# Substitutions in a minibinder against deoxycytidine triphosphate deaminase

Our target was a bacterial deoxycytidine triphosphate deaminase, an enzyme of nucleotide metabolism. Its site combined a helix near the C-terminus with neighbouring loops and strands.

Target sequence: MILTDKEIRDLCEKNDMISPFKEEALQSESYDLGIGDMVYVTDKNLRELDLKNEDTLNRLYKEYNIPDEGFLLKPKECVLVSLKEVLNIPENINAHIRPRTRFIRAGLEISSQQLNSTYHGILKIRLSNFLDVPIRIYKGLKICQIIFEELKEVPTKEKQYKNKKNATYQNEKEFRGPKLDPELQKKADEIVRQLLGD

Starting binder, 81 residues: SDQEAANAAEIRRLMRLIRENQSLLKEVAKMKDKQHRAYLRVSIRKGLRAGRRRMAAMAEANGEDGSGYLDDKEDKVPDND

Structure prediction before any mutation:
């Protein structure tokens, strides 16, 4: 069952499903997500992306802050942008990112993706410019929407833990600027682990 | 019983961790990076909810009313947007 505005609002209040929560972004059965602070531009020095070579995967992008005047996405350029919102999907909810039709029709390709239950992180969304002119993108621009579905049953813990093999994106907190207060992050992770009983 | 004493001791330990997390939540609220602040707030509050459920369950296993441990009013530190 797809969640409606009341259910989305309730889970955000009670479970921090979307943070920050803004009522003006809430639609009847979806929530609009905006571009965050970071853009990830393809490393011009990378000669080949080898999907079996993690070093080339780790070097694929250089990270930059999106300037207040916007970032020019060049013709045929493909970048990642961070979203503004932190997502925290309950164990009984599946989520889908859907591009907004207006931008697709303008020639901006925006990636779609499924989010597993228990995902906690800040998404990166691929943007591709298919036009022959630059597209200027801005922090806060609502480029996609998230839709939530209730799962019939909570997935077994064994399969939830197998997301460790796909953990590249689980707990995405990659703050690609200077990491602020790594000791606070470490302290929080330890105390939370003890409270969870892991 | 020995089990009741063990549950009571664990509740005290968890309550200490909850107070530490509440204090940590206040420190996190002062962070300048909005996304890092929001991520940590969510992570810490997830732990607080889990710890409160565990304490309530242990109190009920001891024949006590555990519902007071579920009161999360102090866990709702405002996010400084």
């Amino acid at each position: 069952m797809i969640l409606t505005d009341k259910e989305i609002r309730d889970l955000c209040e009670k479970n921090d499903m979307i943070s920050p929560f803004k009522e003006e972004a809430l639609q009847s059965e979806s929530y609009d997500l905006g571009i965050g602070d970071m853009v990830y531009v393809t490393d011009k020095n990378l000669r080949e992306l080898d999907l079996k070579n993690e070093d080339t995967l780790n070097r694929l992008y250089k990270e930059y802050n999106i300037p207040d005047e916007g970032f020019l996405l060049k013709p045929k350029e493909c970048v990642l942008v961070s979203l503004k919102e932190v997502l925290n999907i309950p164990e009984n909810i599946n989520a889908h990112i859907r591009p907004r039709t207006r931008f697709i029709r303008a020639g901006l390709e925006i990636s779609s993706q499924q989010l597993n239950s228990t995902y906690h992180g800040i998404l990166k969304i691929r943007l591709s410019n298919f036009l022959d002119v630059p597209i200027r993108i801005y922090k806060g621009l609502k480029i996609c929407q998230i839709i939530f579905e209730e799962l019939k049953e909570v997935p077994t813990k064994e399969k939830q833990y197998k997301n460790k093999k796909n953990a590249t994106y689980q707990n995405e907190k990659e703050f690609r600027g200077p990491k602020l207060d790594p000791e606070l992050q470490k302290k929080a992770d330890e105390i939370v682990r003890q409270l969870l009983g892991d | 019983s020995d089990q009741e004493a063990a549950n009571a001791a664990e509740i005290r330990r968890l309550m200490r961790l909850i107070r530490e997390n509440q204090s940590l939540l206040k420190e996190v609220a002062k962070m300048k990076d909005k996304q890092h602040r929001a991520y940590l707030r969510v992570s810490i509050r997830k732990g607080l909810r889990a710890g409160r459920r565990r304490m309530a369950a242990m109190a009920e296993a001891n024949g006590e009313d555990g519902s007071g441990y579920l009161d999360d009013k102090e866990d709702k530190v405002p996010d400084n947007d």

All structures and binding effects here were inferred by computation, and none was observed experimentally.

At the outset, the binder's first helix lay along the target's Leu184 to Leu195, while its second reached the target's Asp16, Asn88 and His120. Each mutant was compared with the parent sequence, meaning the best design up to that point.

## p.Glu27Arg

This first-helix substitution was predicted to be beneficial. Glu27 had only grazed the target's Leu184, and Arg27 sat near the target's Lys187, a pairing of like charges that hardly explained the gain. The benefit may have arisen elsewhere: binder Arg13 gained a hydrogen bond to target Gln194, while binder Glu20 and Lys46 settled against target Ile191 and Leu196, respectively. We carried Arg27 forward.

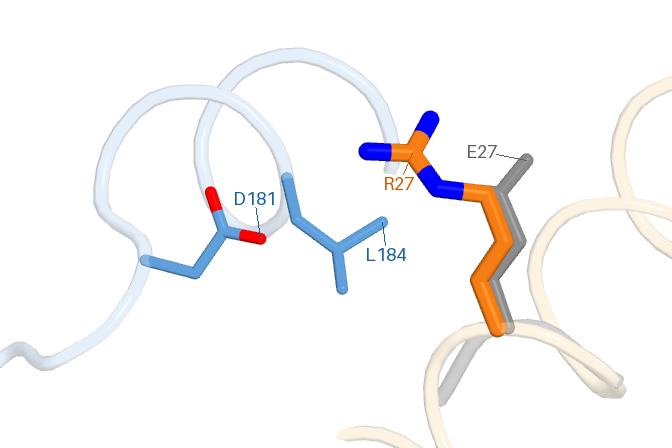
Binder p.Glu27Arg beside target Asp181 and Leu184, with the old side chain gray, the new one orange and target residues blue. These views use one predicted model apiece and draw its polar contacts as dashes; only those that persist from model to model count as bonds in the text.

## p.Gln35Arg + p.Arg41Gln

Together, these second-helix substitutions were predicted to be deleterious. Gln35 had hydrogen-bonded to the backbone of target Leu83 and touched Ile122. Arg35 gave up that bond, but met the target's Met38, Ile122 and Phe175 and formed a salt bridge with its Glu63. Meanwhile, Gln41 had no lasting contact to replace Arg41's salt bridge with target Asp16. Either loss could have mattered, and the parent sequence stayed.

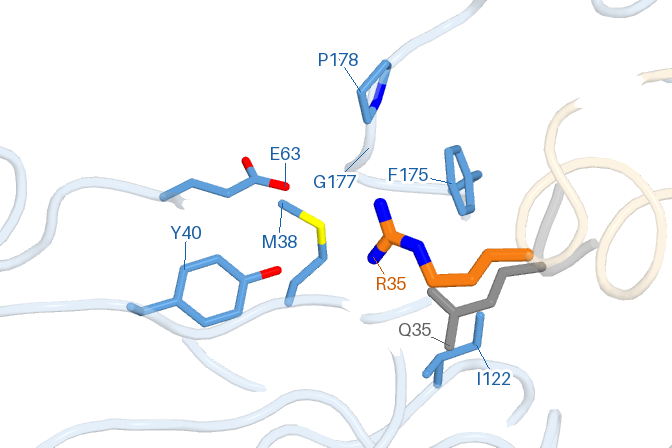
Binder p.Gln35Arg with target residues including Met38, Glu63, Ile122 and Phe175.

## p.Ala50Ser

A serine here in the second helix was predicted to be deleterious. Like alanine, it rested against target Leu196, and its hydroxyl added a hydrogen bond to the backbone of target Leu195. Binder Asp81 also gained a salt bridge with target Lys22. These added contacts left the result unexplained, and we kept Ala50.

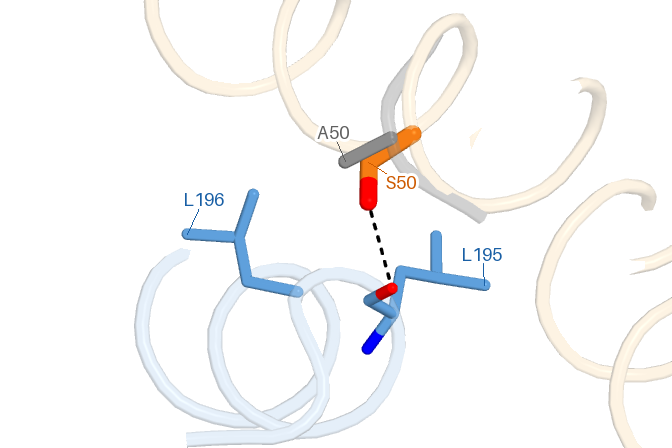
Binder p.Ala50Ser beside target Leu195 and Leu196.

## p.Ala8Arg + p.Asp33His

The prediction for this pair was beneficial. Position 8, in the first helix, had no stable target contact with either side chain. In the loop between the helices, Asp33 had merely brushed target Phe175, whereas His33 lay against both Phe175 and Leu180. A ring plausibly suited those hydrophobic neighbours better than a carboxylate, although neither substitution was tested alone.

Nearby, binder Lys32 reached target Lys179 and binder Gln35 bonded to the backbone of target Lys84. Both substitutions entered the parent sequence.

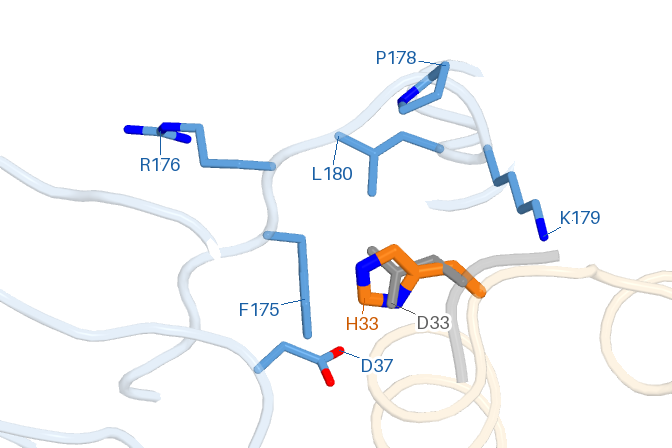
Binder p.Asp33His with target residues including Phe175, Arg176 and Leu180.

## p.Lys46Leu

This second-helix mutant was predicted to be strongly deleterious. Lys46 had hydrogen-bonded to the target's Asn88 and His120 while touching its Leu196. Leucine still met Asn88 and His120, but its side chain could bond to neither, suggesting that this spot favoured a long residue with a polar tip. New hydrogen bonds from binder Ser43 and Arg49 came with lost contacts at binder Arg13, Glu20 and Lys32. Lysine stayed.

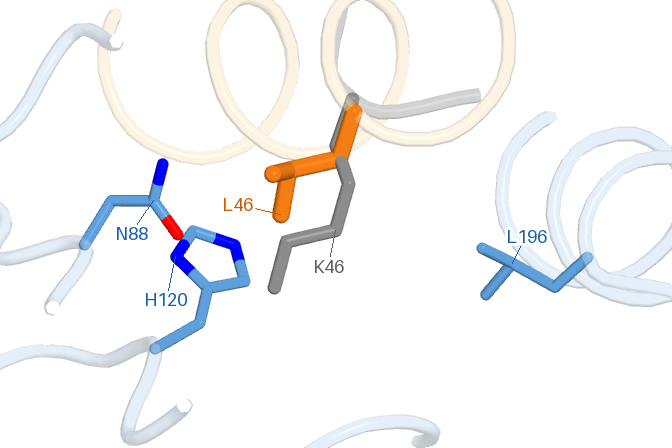
Binder p.Lys46Leu among target Asn88, His120 and Leu196.

## p.Leu14Trp

Tryptophan at this first-helix position was predicted to be highly deleterious. It made fuller contact with target Leu195 than leucine had. However, binder Arg13 lost its bond to target Gln194, and binder Leu17 lost contact with target Ile191 and Gln194. The bulky ring may have displaced its neighbours, and we did not retain it.

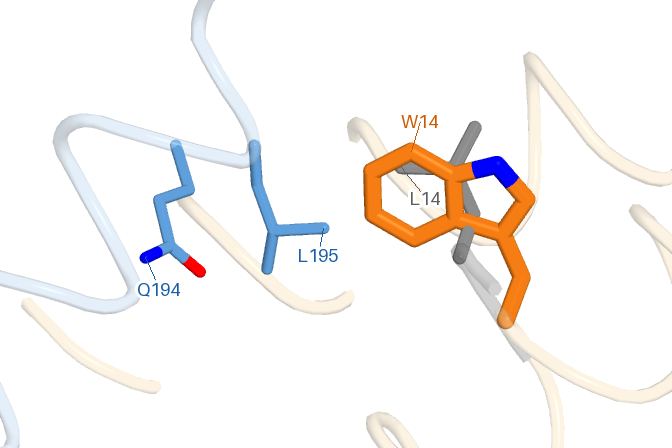
Binder p.Leu14Trp beside target Gln194 and Leu195.

## p.Glu74Lys

Reversing this charge in the binder's tail was predicted to be deleterious. Neither side chain held a lasting target contact, though binder Asp81 lost a backbone hydrogen bond to target Lys22. Any effect was presumably indirect, and Glu74 remained.

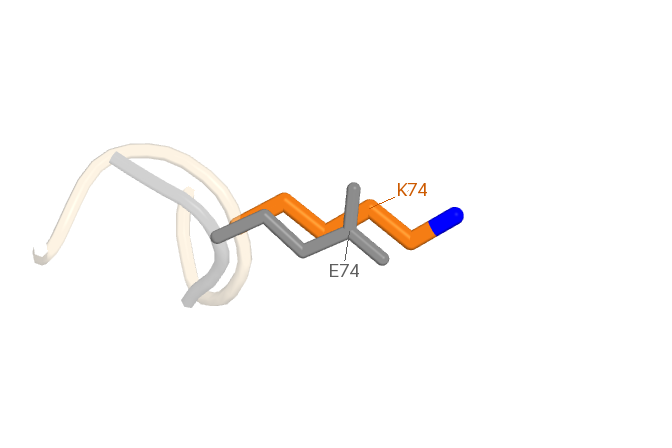
Binder p.Glu74Lys, with no target residue close enough to draw.

## p.Ile44Leu

This conservative second-helix substitution was predicted to be beneficial. Both side chains rested on target Ala188, while binder Leu17 and Leu24 lost contact with target Ile191 and Ala188, respectively. The contacts therefore offered no clear explanation, although leucine generally suits helices better than β-branched isoleucine. The mutant became the parent sequence.

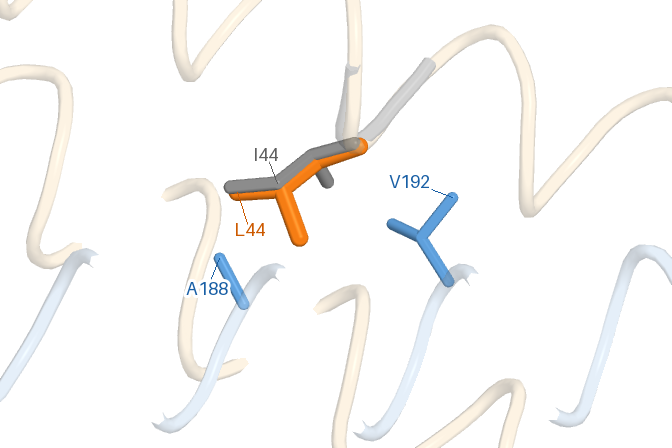
Binder p.Ile44Leu beside target Ala188 and Val192.

## p.Arg49Tyr

Tyrosine at this second-helix position was predicted to be deleterious. Arg49 had lain against target Asn15, hydrogen-bonded to its backbone and formed a salt bridge with target Asp16. Tyr49 held none of these contacts, and binder His33, His36 and Tyr39 also lost some of theirs. An uncharged ring was probably a poor partner for the acidic loop, and we kept arginine.

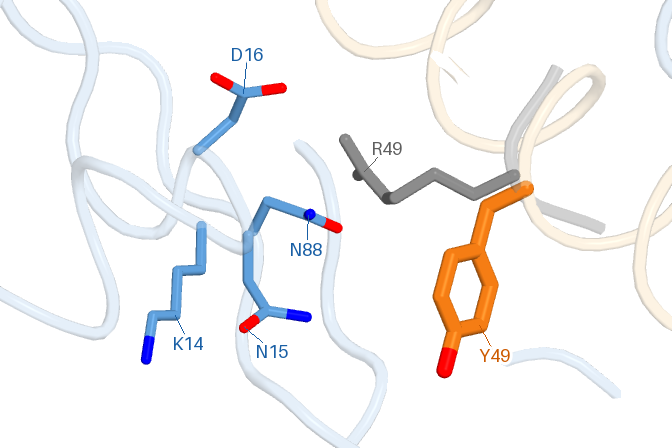
Binder p.Arg49Tyr near target Lys14, Asn15, Asp16 and Asn88.

## p.Glu20Ala

Shortening this first-helix side chain was predicted to be neutral. Glu20 had leaned on target Ile191, which alanine scarcely reached. That contact apparently contributed little, and the parent sequence was unchanged.

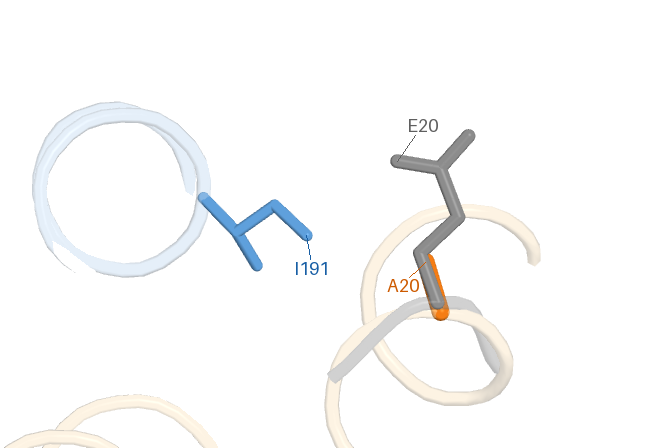
Binder p.Glu20Ala beside target Ile191.

## p.Ser43Thr + p.Asp79Met

This combination was predicted to be neutral. In the second helix, Ser43 had skimmed the target's His120 and Val192, and threonine sat more firmly on Val192. In the tail, Met79 turned a glancing contact with target Pro20 into a fuller one. The added hydrophobic contact brought no evident net gain, and neither substitution was kept.

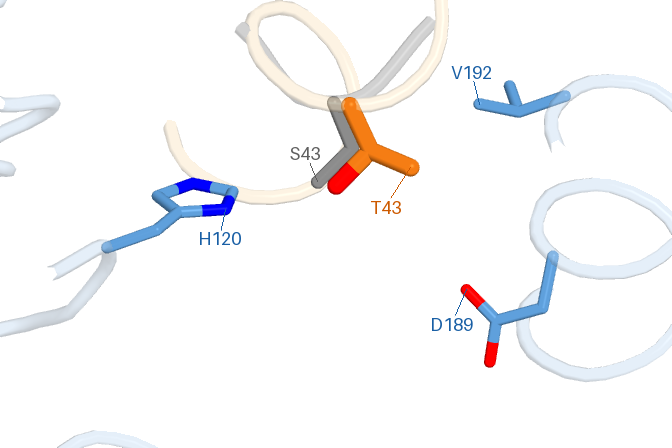
Binder p.Ser43Thr near target His120, Asp189 and Val192.

## p.Lys46Leu with Leu44 present

On the updated parent sequence, this substitution was predicted to be deleterious. Lysine had bonded to target Asn88 and rested on target Leu196, whereas leucine made only faint contact with those residues and target His120. Binder Glu20, His33 and His36 lost contacts too. Reach and polarity again seemed to matter, and Lys46 stayed.

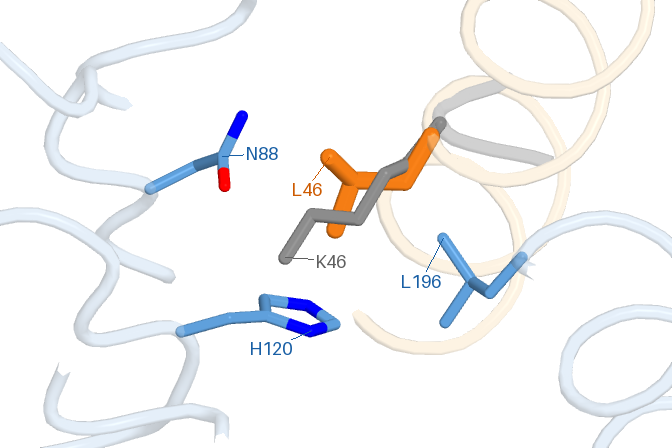
Binder p.Lys46Leu with target Asn88, His120 and Leu196.

## p.Glu4Ala + p.Lys46Leu

For this double mutant, the predicted effect was deleterious. Position 4, early in the first helix, had no persistent target contact before or after. Leu46 again lacked the bond to target Asn88 and only skimmed target Leu196. Given its showing alone, leucine was the likelier cause, and we kept neither substitution.

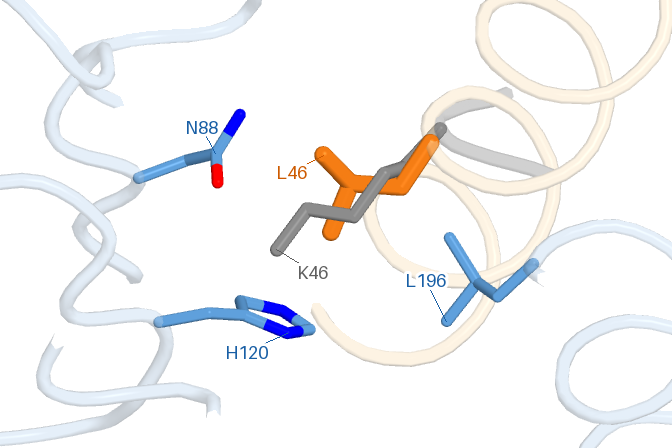
Binder p.Lys46Leu, from the double mutant, near target Asn88, His120 and Leu196.

## p.Asn21Ala

Alanine at this first-helix position was predicted to be neutral. Asn21 had nestled against the target's Ile191 and Leu195, which alanine only brushed. Binder Tyr39 gained a hydrogen bond to the backbone of target Asn171, while binder Lys46 lost its bond to target Asn88. Gains may have offset losses, or that bond alone may not have explained lysine's value. Asn21 remained.

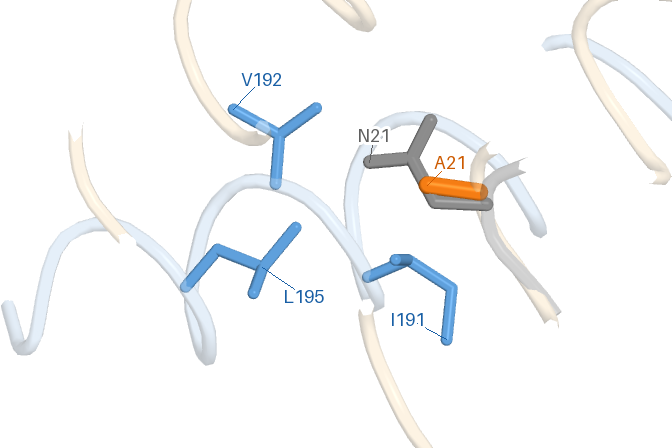
Binder p.Asn21Ala near target Ile191, Val192 and Leu195.

## p.Ala50Ser with Arg8, His33 and Leu44 present

In this background, serine was predicted to be neutral. It again preserved alanine's contact with target Leu196 and bonded to the backbone of target Leu195, while binder His36 lost contact with target Leu180. The extra bond had helped in neither background, perhaps because a hydroxyl must shed water to form it. We kept alanine.

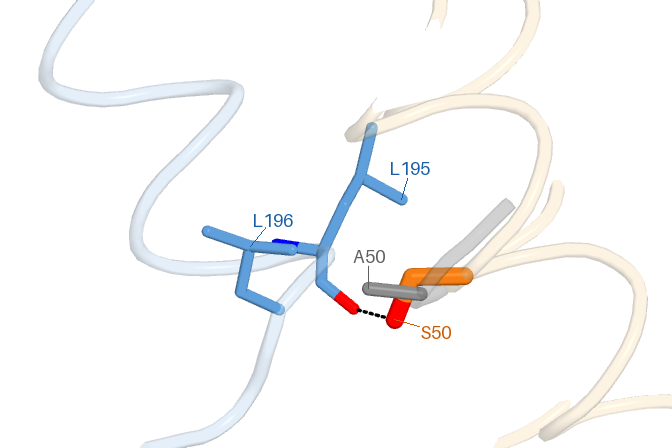
Binder p.Ala50Ser next to target Leu195 and Leu196.

## The resulting design

The best design carried p.Ala8Arg + p.Glu27Arg + p.Asp33His + p.Ile44Leu. It was predicted to be a large improvement on the start, with a confidently modelled interface.

Final binder: SDQEAANRAEIRRLMRLIRENQSLLKRVAKMKHKQHRAYLRVSLRKGLRAGRRRMAAMAEANGEDGSGYLDDKEDKVPDND

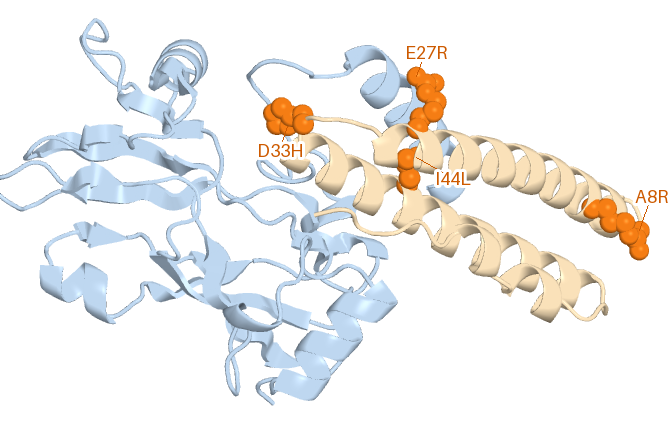
The final complex, with the target pale blue, the binder pale orange and side chains that differ from the start shown as orange spheres.

## What this target wanted from a binder

Along the target's C-terminal helix, the predictions favoured a largely aliphatic face. Binder Leu17, Ile18, Leu24, Val28, Met31, Leu44 and Ala50 covered the stretch from target Leu184 to Leu196, with leucine preferred to isoleucine at 44. Binder Arg13 and Arg54 added hydrogen bonds at the helix's end, and arginine was preferred to glutamate at 27 for unclear reasons.

Around the target's Phe175 and Leu180, the favoured design placed the rings of binder His33, His36 and Tyr39, with Gln35 bonding to the backbone of target Leu83 and Lys84. It also kept long, basic side chains at the polar patch: binder Arg41, Arg45 and Arg49 for target Asp16, and binder Lys46 for target Asn88.

The predictions argued against leucine at binder position 46, tyrosine at 49, tryptophan at 14, lysine at 74, and Arg35 combined with Gln41. Positions 20 and 21 tolerated alanine, while extra contacts at 43, 50 and 79 brought no predicted gain.